The target is 8-oxo-dGTP diphosphatase from Sporomusa.

Target sequence: MKEVVAGLIKKNNKLLITRRTFPPELNGKWEFPGGKIEKNETPQQGLEREIFEELSMRVCAREHFMSVRHQHSRGPINLLFYWAEWVEGDAVLTDHDMFAWVDIHELNQYDLAPADAAVAQSLQIVSE

Starting antibody Fv, numbered sequentially along each chain: VH: QVQLQQSRAELARPGASVKMSCKASGYGSSKATIQWVKQRPGQALEWIGYINKAVSYAKNNQKFKDKATLTADKSSSTAYMQLSSLTSDDSAVYYCARKLLVLVYWGQGTTLTVSS VL: DIVLTQSPAILSVTPGDSVSLSCRASQSDDDDFHWYQQRSHESPRLLITYVEYRMSGIPSRFSGNGSGTDFTLNINSVETEDFGMYFCQQDLFRRWTFGGGTKLEIK

Backbone model:
């Protein structure tokens, strides 16, 4: 089963979300950024590398928050959501057309992809 | 608009070094990751490596680790590739490219001719 | 290291023929697989991204499919502008691998 890591990247008590343009069914949906894990990486290493490559930011990956199993057209995907702290750098978009730093309680104002919406709901519950 | 403008054609002797450039314009150009690709006449495209200008990080294909050195100048939004110890096998067109979203933008290519 | 093997190396056809170009990857499980066209003396042009998604401005006669290690570019009713080189490419963690190419030429 394919594993993808995503970061709950925290800066000044806000979380980073990015807006997708691809594939077409997810165009305009927001997500927590991340990517594929190389075979020789931990999820944390993969997250740090993907955020560095994708957004030109350095983050420090922390503990696992939750996982979401998603049925993709090319097979099942396990989405691993990890806490991370921003270290340095301003986001430079490559694979997304927008980004936002959002308070946890305002995440429901964004059209999140289904898995990310489930994570946002869990975040709001545990932060109360 | 995203554009990549490469430096002019080069003629060099065996054993010399050359440094070619790729100037990026458009959104995020000063911080973009630039890919480098080699193509000898009538041959396949070969990946050389990339440089992430935002954090000055380069990664080379192992085949080119002793041949190509990738650097960047953030202030001018320019990536550079230096080729050393030139041989006739280095005669090729060299492309730079940039992925932004699902689009891939290519420079026009820089032709290098290595002749004695 | 991933190796992409394209076949055939040369495909000679008459305009109007329909053709399929093959690319086999030495390792599977990556949908970050793309097709490029390159006409003489031009930079490569991205045709198909992520196996099957046609880029904006690419004619509908081009389509892509595949899974695992086997991928195909289809050209229905080849037109004279389609002659040139075709390369498959895999993008794995920002590292690019290209196939050896298929030359599509007029019979």
């Amino acid at each position: 089963m394919k594993e993808v890591v995503a970061g709950l990247i925290k800066k000044n008590n806000k979380l980073l979300i990015t807006r997708r343009t691809f594939p077409p069914e997810l165009n305009g949906k927001w997500e927590f950024p991340g990517g594929k894990i190389e075979k020789n990486e931990t999820p944390q290493q993969g997250l740090e590398r993907e955020i560095f490559e994708e957004l030109s930011m350095r983050v420090c990956a922390r503990e696992h928050f939750m996982s979401v199993r998603h049925q993709h057209s090319r097979g099942p995907i396990n989405l691993l959501f990890y806490w991370a702290e921003w270290v340095e750098g301003d986001a430079v978009l490559t694979d997304h057309d927008m980004f936002a730093w959002v308070d946890i309680h305002e995440l429901n104002q964004y059209d999140l992809a289904p898995a990310d919406a489930a994570v946002a709901q869990s975040l709001q519950i545990v932060s109360e | 608009q995203v554009q990549l403008q490469q430096s002019r054609a080069e003629l060099a002797r065996p054993g010399a070094s050359v440094k070619m450039s790729c100037k990026a314009s458009g959104y995020g150009s000063s911080k973009a990751t630039i890919q480098w690709v080699k193509q000898r006449p009538g041959q396949a495209l070969e990946w050389i490596g990339y440089i992430n200008k935002a954090v000055s990080y380069a990664k080379n294909n192992q085949k080119f680790k002793d041949k190509a050195t990738l650097t960047a100048d953030k202030s001018s939004s320019t990536a550079y590739m230096q080729l050393s110890s030139l041989t006739s096998d280095d005669s090729a067109v060299y492309y730079c490219a940039r992925k932004l979203l699902v689009l891939v933008y290519w420079g026009q290519g820089t032709t290098l001719t290595v002749s004695s | 290291d991933i190796v992409l093997t394209q076949s055939p190396a040369i495909l000679s056809v008459t305009p109007g023929d329909s053709v399929s170009l093959s690319c086999r990857a030495s390792q599977s499980d990556d949908d970050d697989f793309h097709w490029y066209q390159q006409r003489s003396h031009e930079s490569p042009r991205l045709l198909i991204t992520y196996v099957e998604y046609r880029m904006s401005g690419i004619p509908s006669r081009f389509s892509g499919n595949g899974s695992g290690t086997d991928f195909t570019l289809n050209i229905n009713s080849v037109e004279t502008e389609d002659f040139g080189m075709y390369f498959c490419q895999q993008d794995l963690f920002r590292r690019w691998t290209f196939g050896g190419g298929t030359k599509l030429e007029i019979k």

Every effect on binding described here is a computed judgement, drawn from how a predicted structure of the interface was rated, and neither structures nor outcomes were measured.

The first mutant combined H:A54S/L:F93V (H: and L: mark the antibody's heavy and light chains, and unprefixed residues are the target's), and the modelled interface deteriorated sharply. In CDR-L3, L:F93 had lain against K36, I37, E38 and R49, while H:A54 in CDR-H2 had only grazed S56. The mutant could not be placed reliably on the target. A short, nonpolar valine probably suited that largely charged patch poorly, though the serine may have contributed. The starting design remained the incumbent.

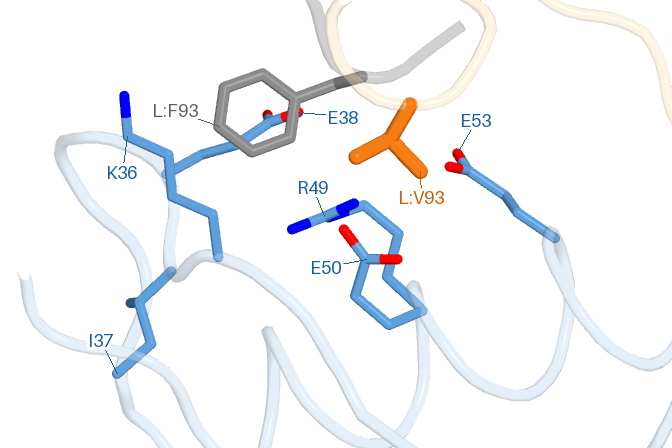
L:F93V beside target K36, I37, E38 and R49, with the old side chain in gray, the new one in orange and target residues in blue. Throughout, dashed lines are the polar contacts of just the one model drawn; the text follows the consensus of the predictions, so the two can differ.

H:K31V left the modelled interface about level. The CDR-H1 lysine had rested on V92, whereas the valine merely brushed T94. Elsewhere, H:Y27 came off L93 and H:L101 off D97, while the backbone of framework residue L:G66 gained a hydrogen bond to R74. These shifts may have offset one another, and the change was not kept.

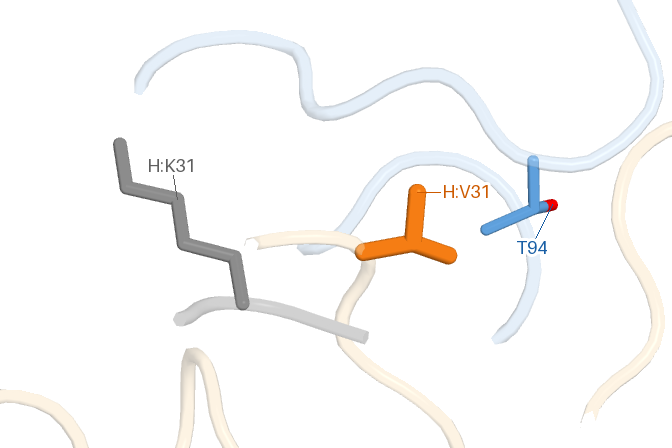
H:K31V near target T94, with the old binder laid onto the new pose.

With H:G28N/H:S56D/H:L103E, the modelled interface improved. None of the original residues, in CDR-H1, CDR-H2 and CDR-H3 respectively, had held a steady contact with the target, and of their replacements only H:N28 reached it, just touching V92. Nearby in CDR-H2, H:N52 gained a hydrogen bond to target S56, while L:V51 lost its packing on R74 and L:R94 its salt bridge to E50. The benefit may have come indirectly, through loop shape or overall charge, and cannot be assigned to any one change. This mutant became the incumbent.

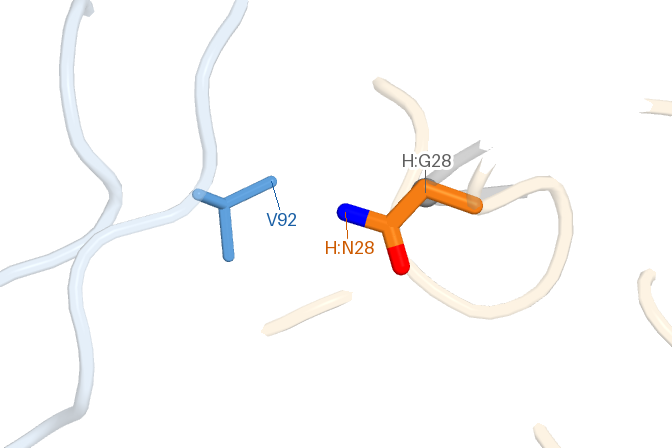
H:G28N near target V92.

The modelled interface deteriorated under H:K31Y/H:Y57F/L:R95K. H:Y31 still leaned on V92, and H:F57 in CDR-H2 still packed against F52. The visible loss was in CDR-L3, where L:R95 had formed a salt bridge with E38 and the lysine hardly reached it. Arginine's longer side chain and broad charged tip may be needed to span that gap, although the heavy-chain changes could share responsibility. All three were discarded.

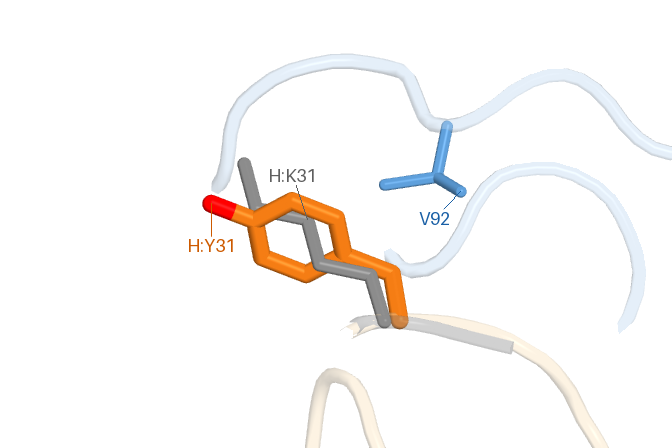
H:K31Y beside target V92.

L:R94K made no appreciable difference to the modelled interface. This CDR-L3 arginine had packed on E53 and formed a salt bridge with D95. Lysine kept the packing and gave up the bridge, but hydrogen-bonded to the backbone of E53. A long, positively charged side chain of either kind seemed to suit this acidic stretch of the target. The incumbent kept its arginine.

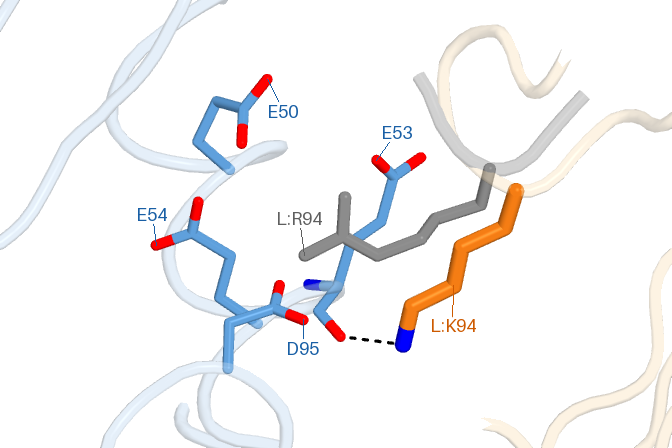
L:R94K among target E50, E53, E54 and D95.

The modelled interface also held steady with L:D32Q. In the incumbent, this CDR-L1 aspartate formed a salt bridge with K36. The neutral glutamine found no lasting partner, while L:V51 regained its packing on R74. Either the bridge contributed little, as exposed ion pairs often do, or the recovered packing compensated. The change was not adopted.

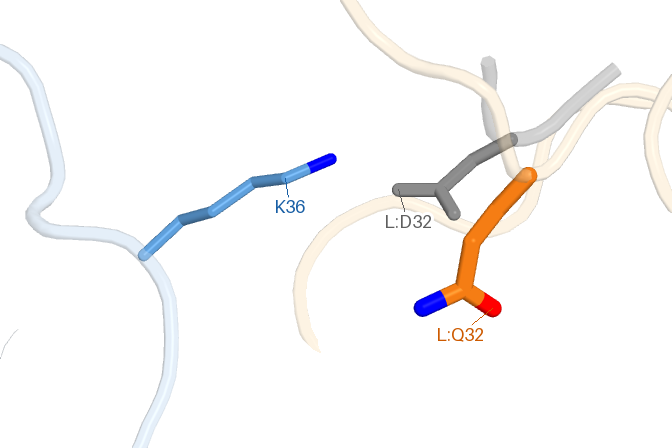
L:D32Q near target K36.

L:Y50L/L:Y53L caused a severe deterioration of the modelled interface. Both CDR-L2 tyrosines had packed against F22, with L:Y53 also covering P24, and without them the prediction gave no trustworthy arrangement of the complex. Leucine is hydrophobic but lacks the flat ring that fits well against phenylalanine and proline, so greasiness alone was apparently insufficient. The paired changes did not reveal which tyrosine mattered more, and both tyrosines stayed.

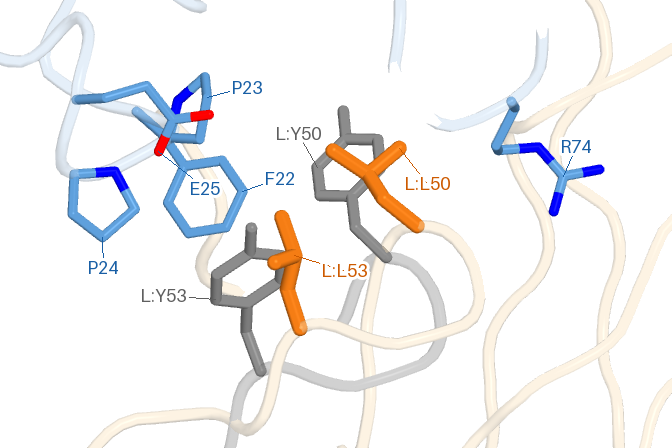
L:Y50L/L:Y53L beside target F22, P23, P24, E25 and R74.

On its own, L:Y53G made the modelled interface deteriorate steeply, and it was rejected. Glycine removed the side chain that had covered F22 and P24, and the docking again became uncertain even with L:Y50 present. This isolated position 53 as a sensitive site. Together with the leucine mutant, it suggested a need for a broad aromatic surface there, although glycine may also have loosened the loop.

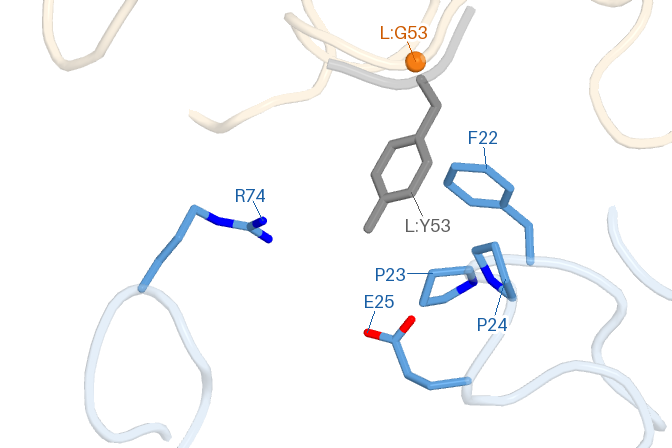
L:Y53G beside target F22, P23, P24, E25 and R74.

For H:Y57E/L:D32N, the modelled interface deteriorated heavily, and neither change was retained. H:Y57 had packed on F52 and L:D32 had paired with K36, but the mutant yielded no dependable pose in which to inspect their replacements. Since glutamine had been tolerated at L:32, the likelier cause was H:Y57E, which put a negative charge in place of a ring next to a phenylalanine in an acid-rich helix. That remained an inference, because neither change was tested alone.

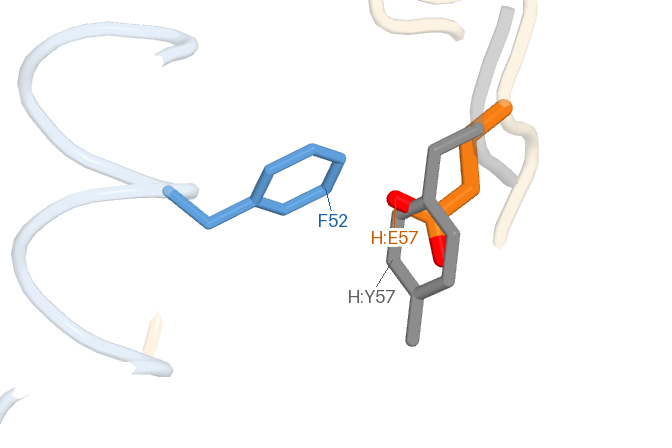
H:Y57E beside target F52.

H:K99R left the modelled interface essentially unchanged. The CDR-H3 lysine had formed a salt bridge with D95, which the arginine only skimmed despite carrying the same charge. This bridge therefore seemed dispensable, perhaps because L:R94 also paired with D95 in the incumbent. The lysine stayed.

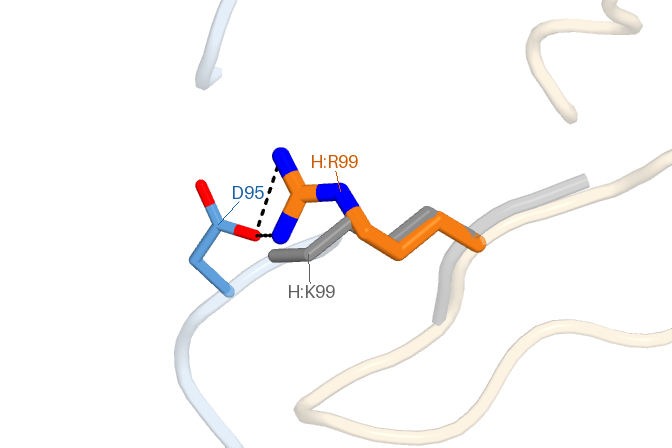
H:K99R near target D95.

An improvement in the modelled interface followed H:S29A/L:F93H. Position 29 in CDR-H1 had no steady contact as either serine or alanine. L:F93 had packed on K36, E38 and R49, and the histidine kept the packing on E38 and R49 while adding hydrogen bonds to R49 and E50. A ring with polar nitrogens plausibly matched this charged patch better than a purely hydrocarbon one. The contacts pointed to the histidine, though an indirect effect of the alanine was not excluded. Both changes passed into the new incumbent.

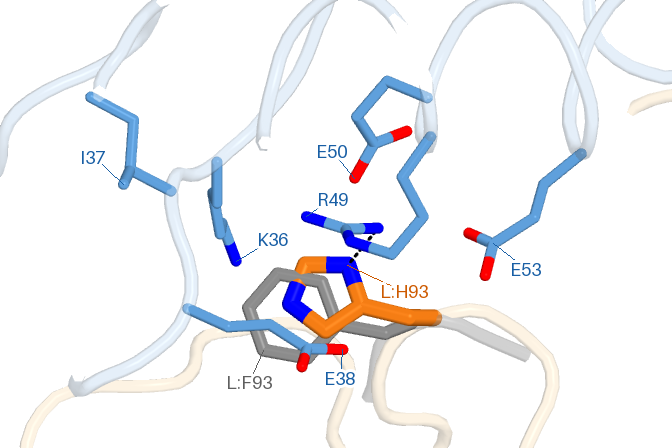
L:F93H among target K36, E38, R49 and E50.

H:K53M improved the modelled interface and was carried forward. Neither lysine nor methionine at this CDR-H2 position made steady contact with the target. Elsewhere, L:D30 gained a salt bridge to K2, and H:K99 lost its bridge to D95. The gain belonged to this single change, but local contacts did not explain it. A small adjustment in how the Fv sat on the target was one possibility.

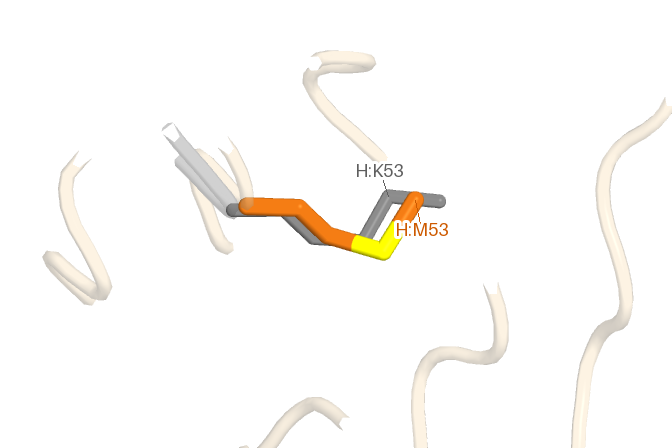
H:K53M, with no target residue close enough to be drawn.

With L:R94H, the modelled interface deteriorated. In the incumbent, the arginine packed on E53, hydrogen-bonded to its backbone and to T94, and formed a salt bridge with D95. Histidine retained only the E53 contacts, and neighbouring L:H93 picked up packing on E53 while losing it on K36. Lysine had also lacked the D95 bridge without penalty, albeit in an earlier incumbent, so histidine's shorter reach and mostly neutral state were a likelier explanation than that bridge alone. The arginine was kept.

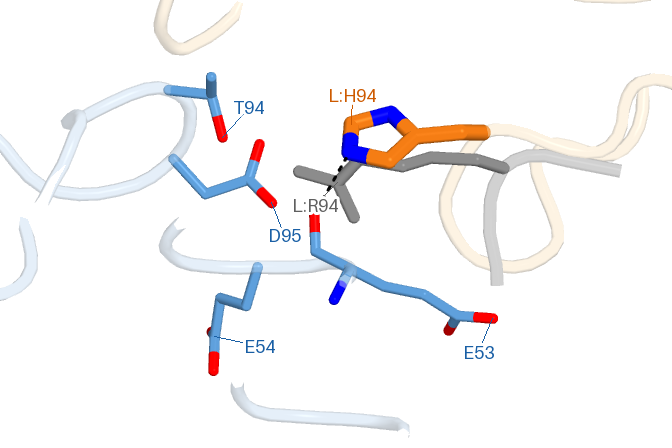
L:R94H among target E53, E54, T94 and D95.

H:V102I/L:H93N neither improved the modelled interface nor made it deteriorate noticeably. Isoleucine in CDR-H3 packed on F22 as valine had. Asparagine gave up the histidine's packing on K36, E38 and R49 and its hydrogen bonds to R49 and E50, bonding to E38 instead. A ring was thus apparently not essential at L:93 if the side chain could hydrogen-bond, although the larger isoleucine might have masked a loss. The incumbent stood.

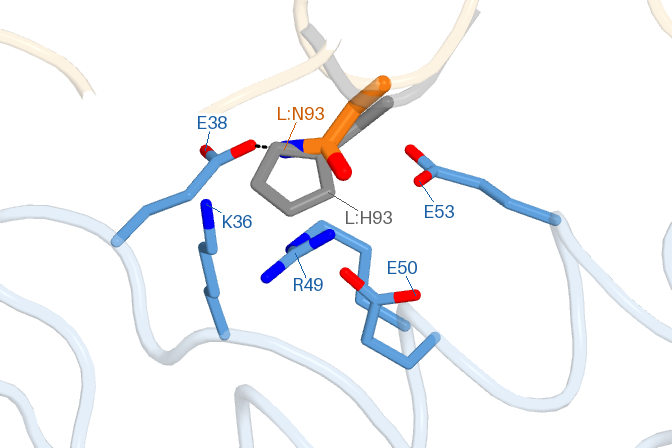
L:H93N among target K36, E38, R49, E50 and E53.

The best design overall was the incumbent established by H:K53M, carrying H:G28N/H:S29A/H:K53M/H:S56D/H:L103E/L:F93H. Its modelled interface was confidently placed and greatly improved over the start.

Final sequence: VH: QVQLQQSRAELARPGASVKMSCKASGYNASKATIQWVKQRPGQALEWIGYINMAVDYAKNNQKFKDKATLTADKSSSTAYMQLSSLTSDDSAVYYCARKLLVEVYWGQGTTLTVSS VL: DIVLTQSPAILSVTPGDSVSLSCRASQSDDDDFHWYQQRSHESPRLLITYVEYRMSGIPSRFSGNGSGTDFTLNINSVETEDFGMYFCQQDLHRRWTFGGGTKLEIK

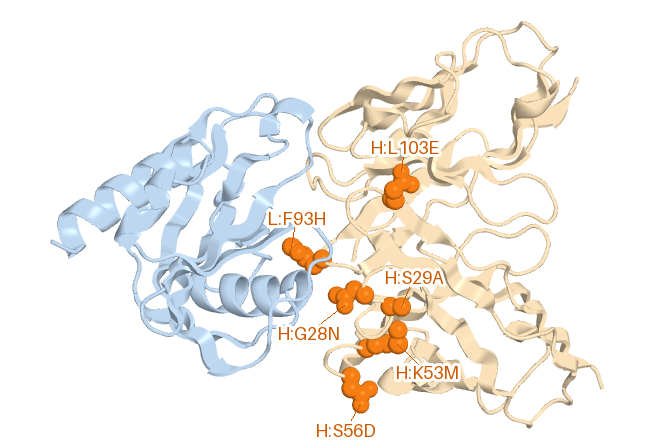
The whole final complex, with the target in pale blue, the binder in pale orange and side chains that differ from the start as orange spheres.

For this target, the predictions favor aromatic cover over F22 and P24, most clearly from L:Y53, with L:Y50, L:T49 and a branched hydrophobic residue at H:102 also lying against F22. They likewise favor keeping a ring at H:57 against F52. In the final model, H:L100 and H:L101 lay along the T94 to D97 segment, with a backbone hydrogen bond from H:L101 to T94, though neither leucine was varied. On the charged face, the predictions favor a hydrogen-bonding side chain such as histidine at L:93, a long positive one at L:94 near E53 and D95 and, more tentatively, arginine at L:95 for E38. The salt bridges from L:D32 and H:K99 appeared expendable, and heavy-chain positions with little or no target contact were worth varying, notably H:53. The changes to avoid are loss of the CDR-L2 rings and histidine at L:94, along with glutamate at H:57 and valine at L:93, each of which was seen only alongside another change.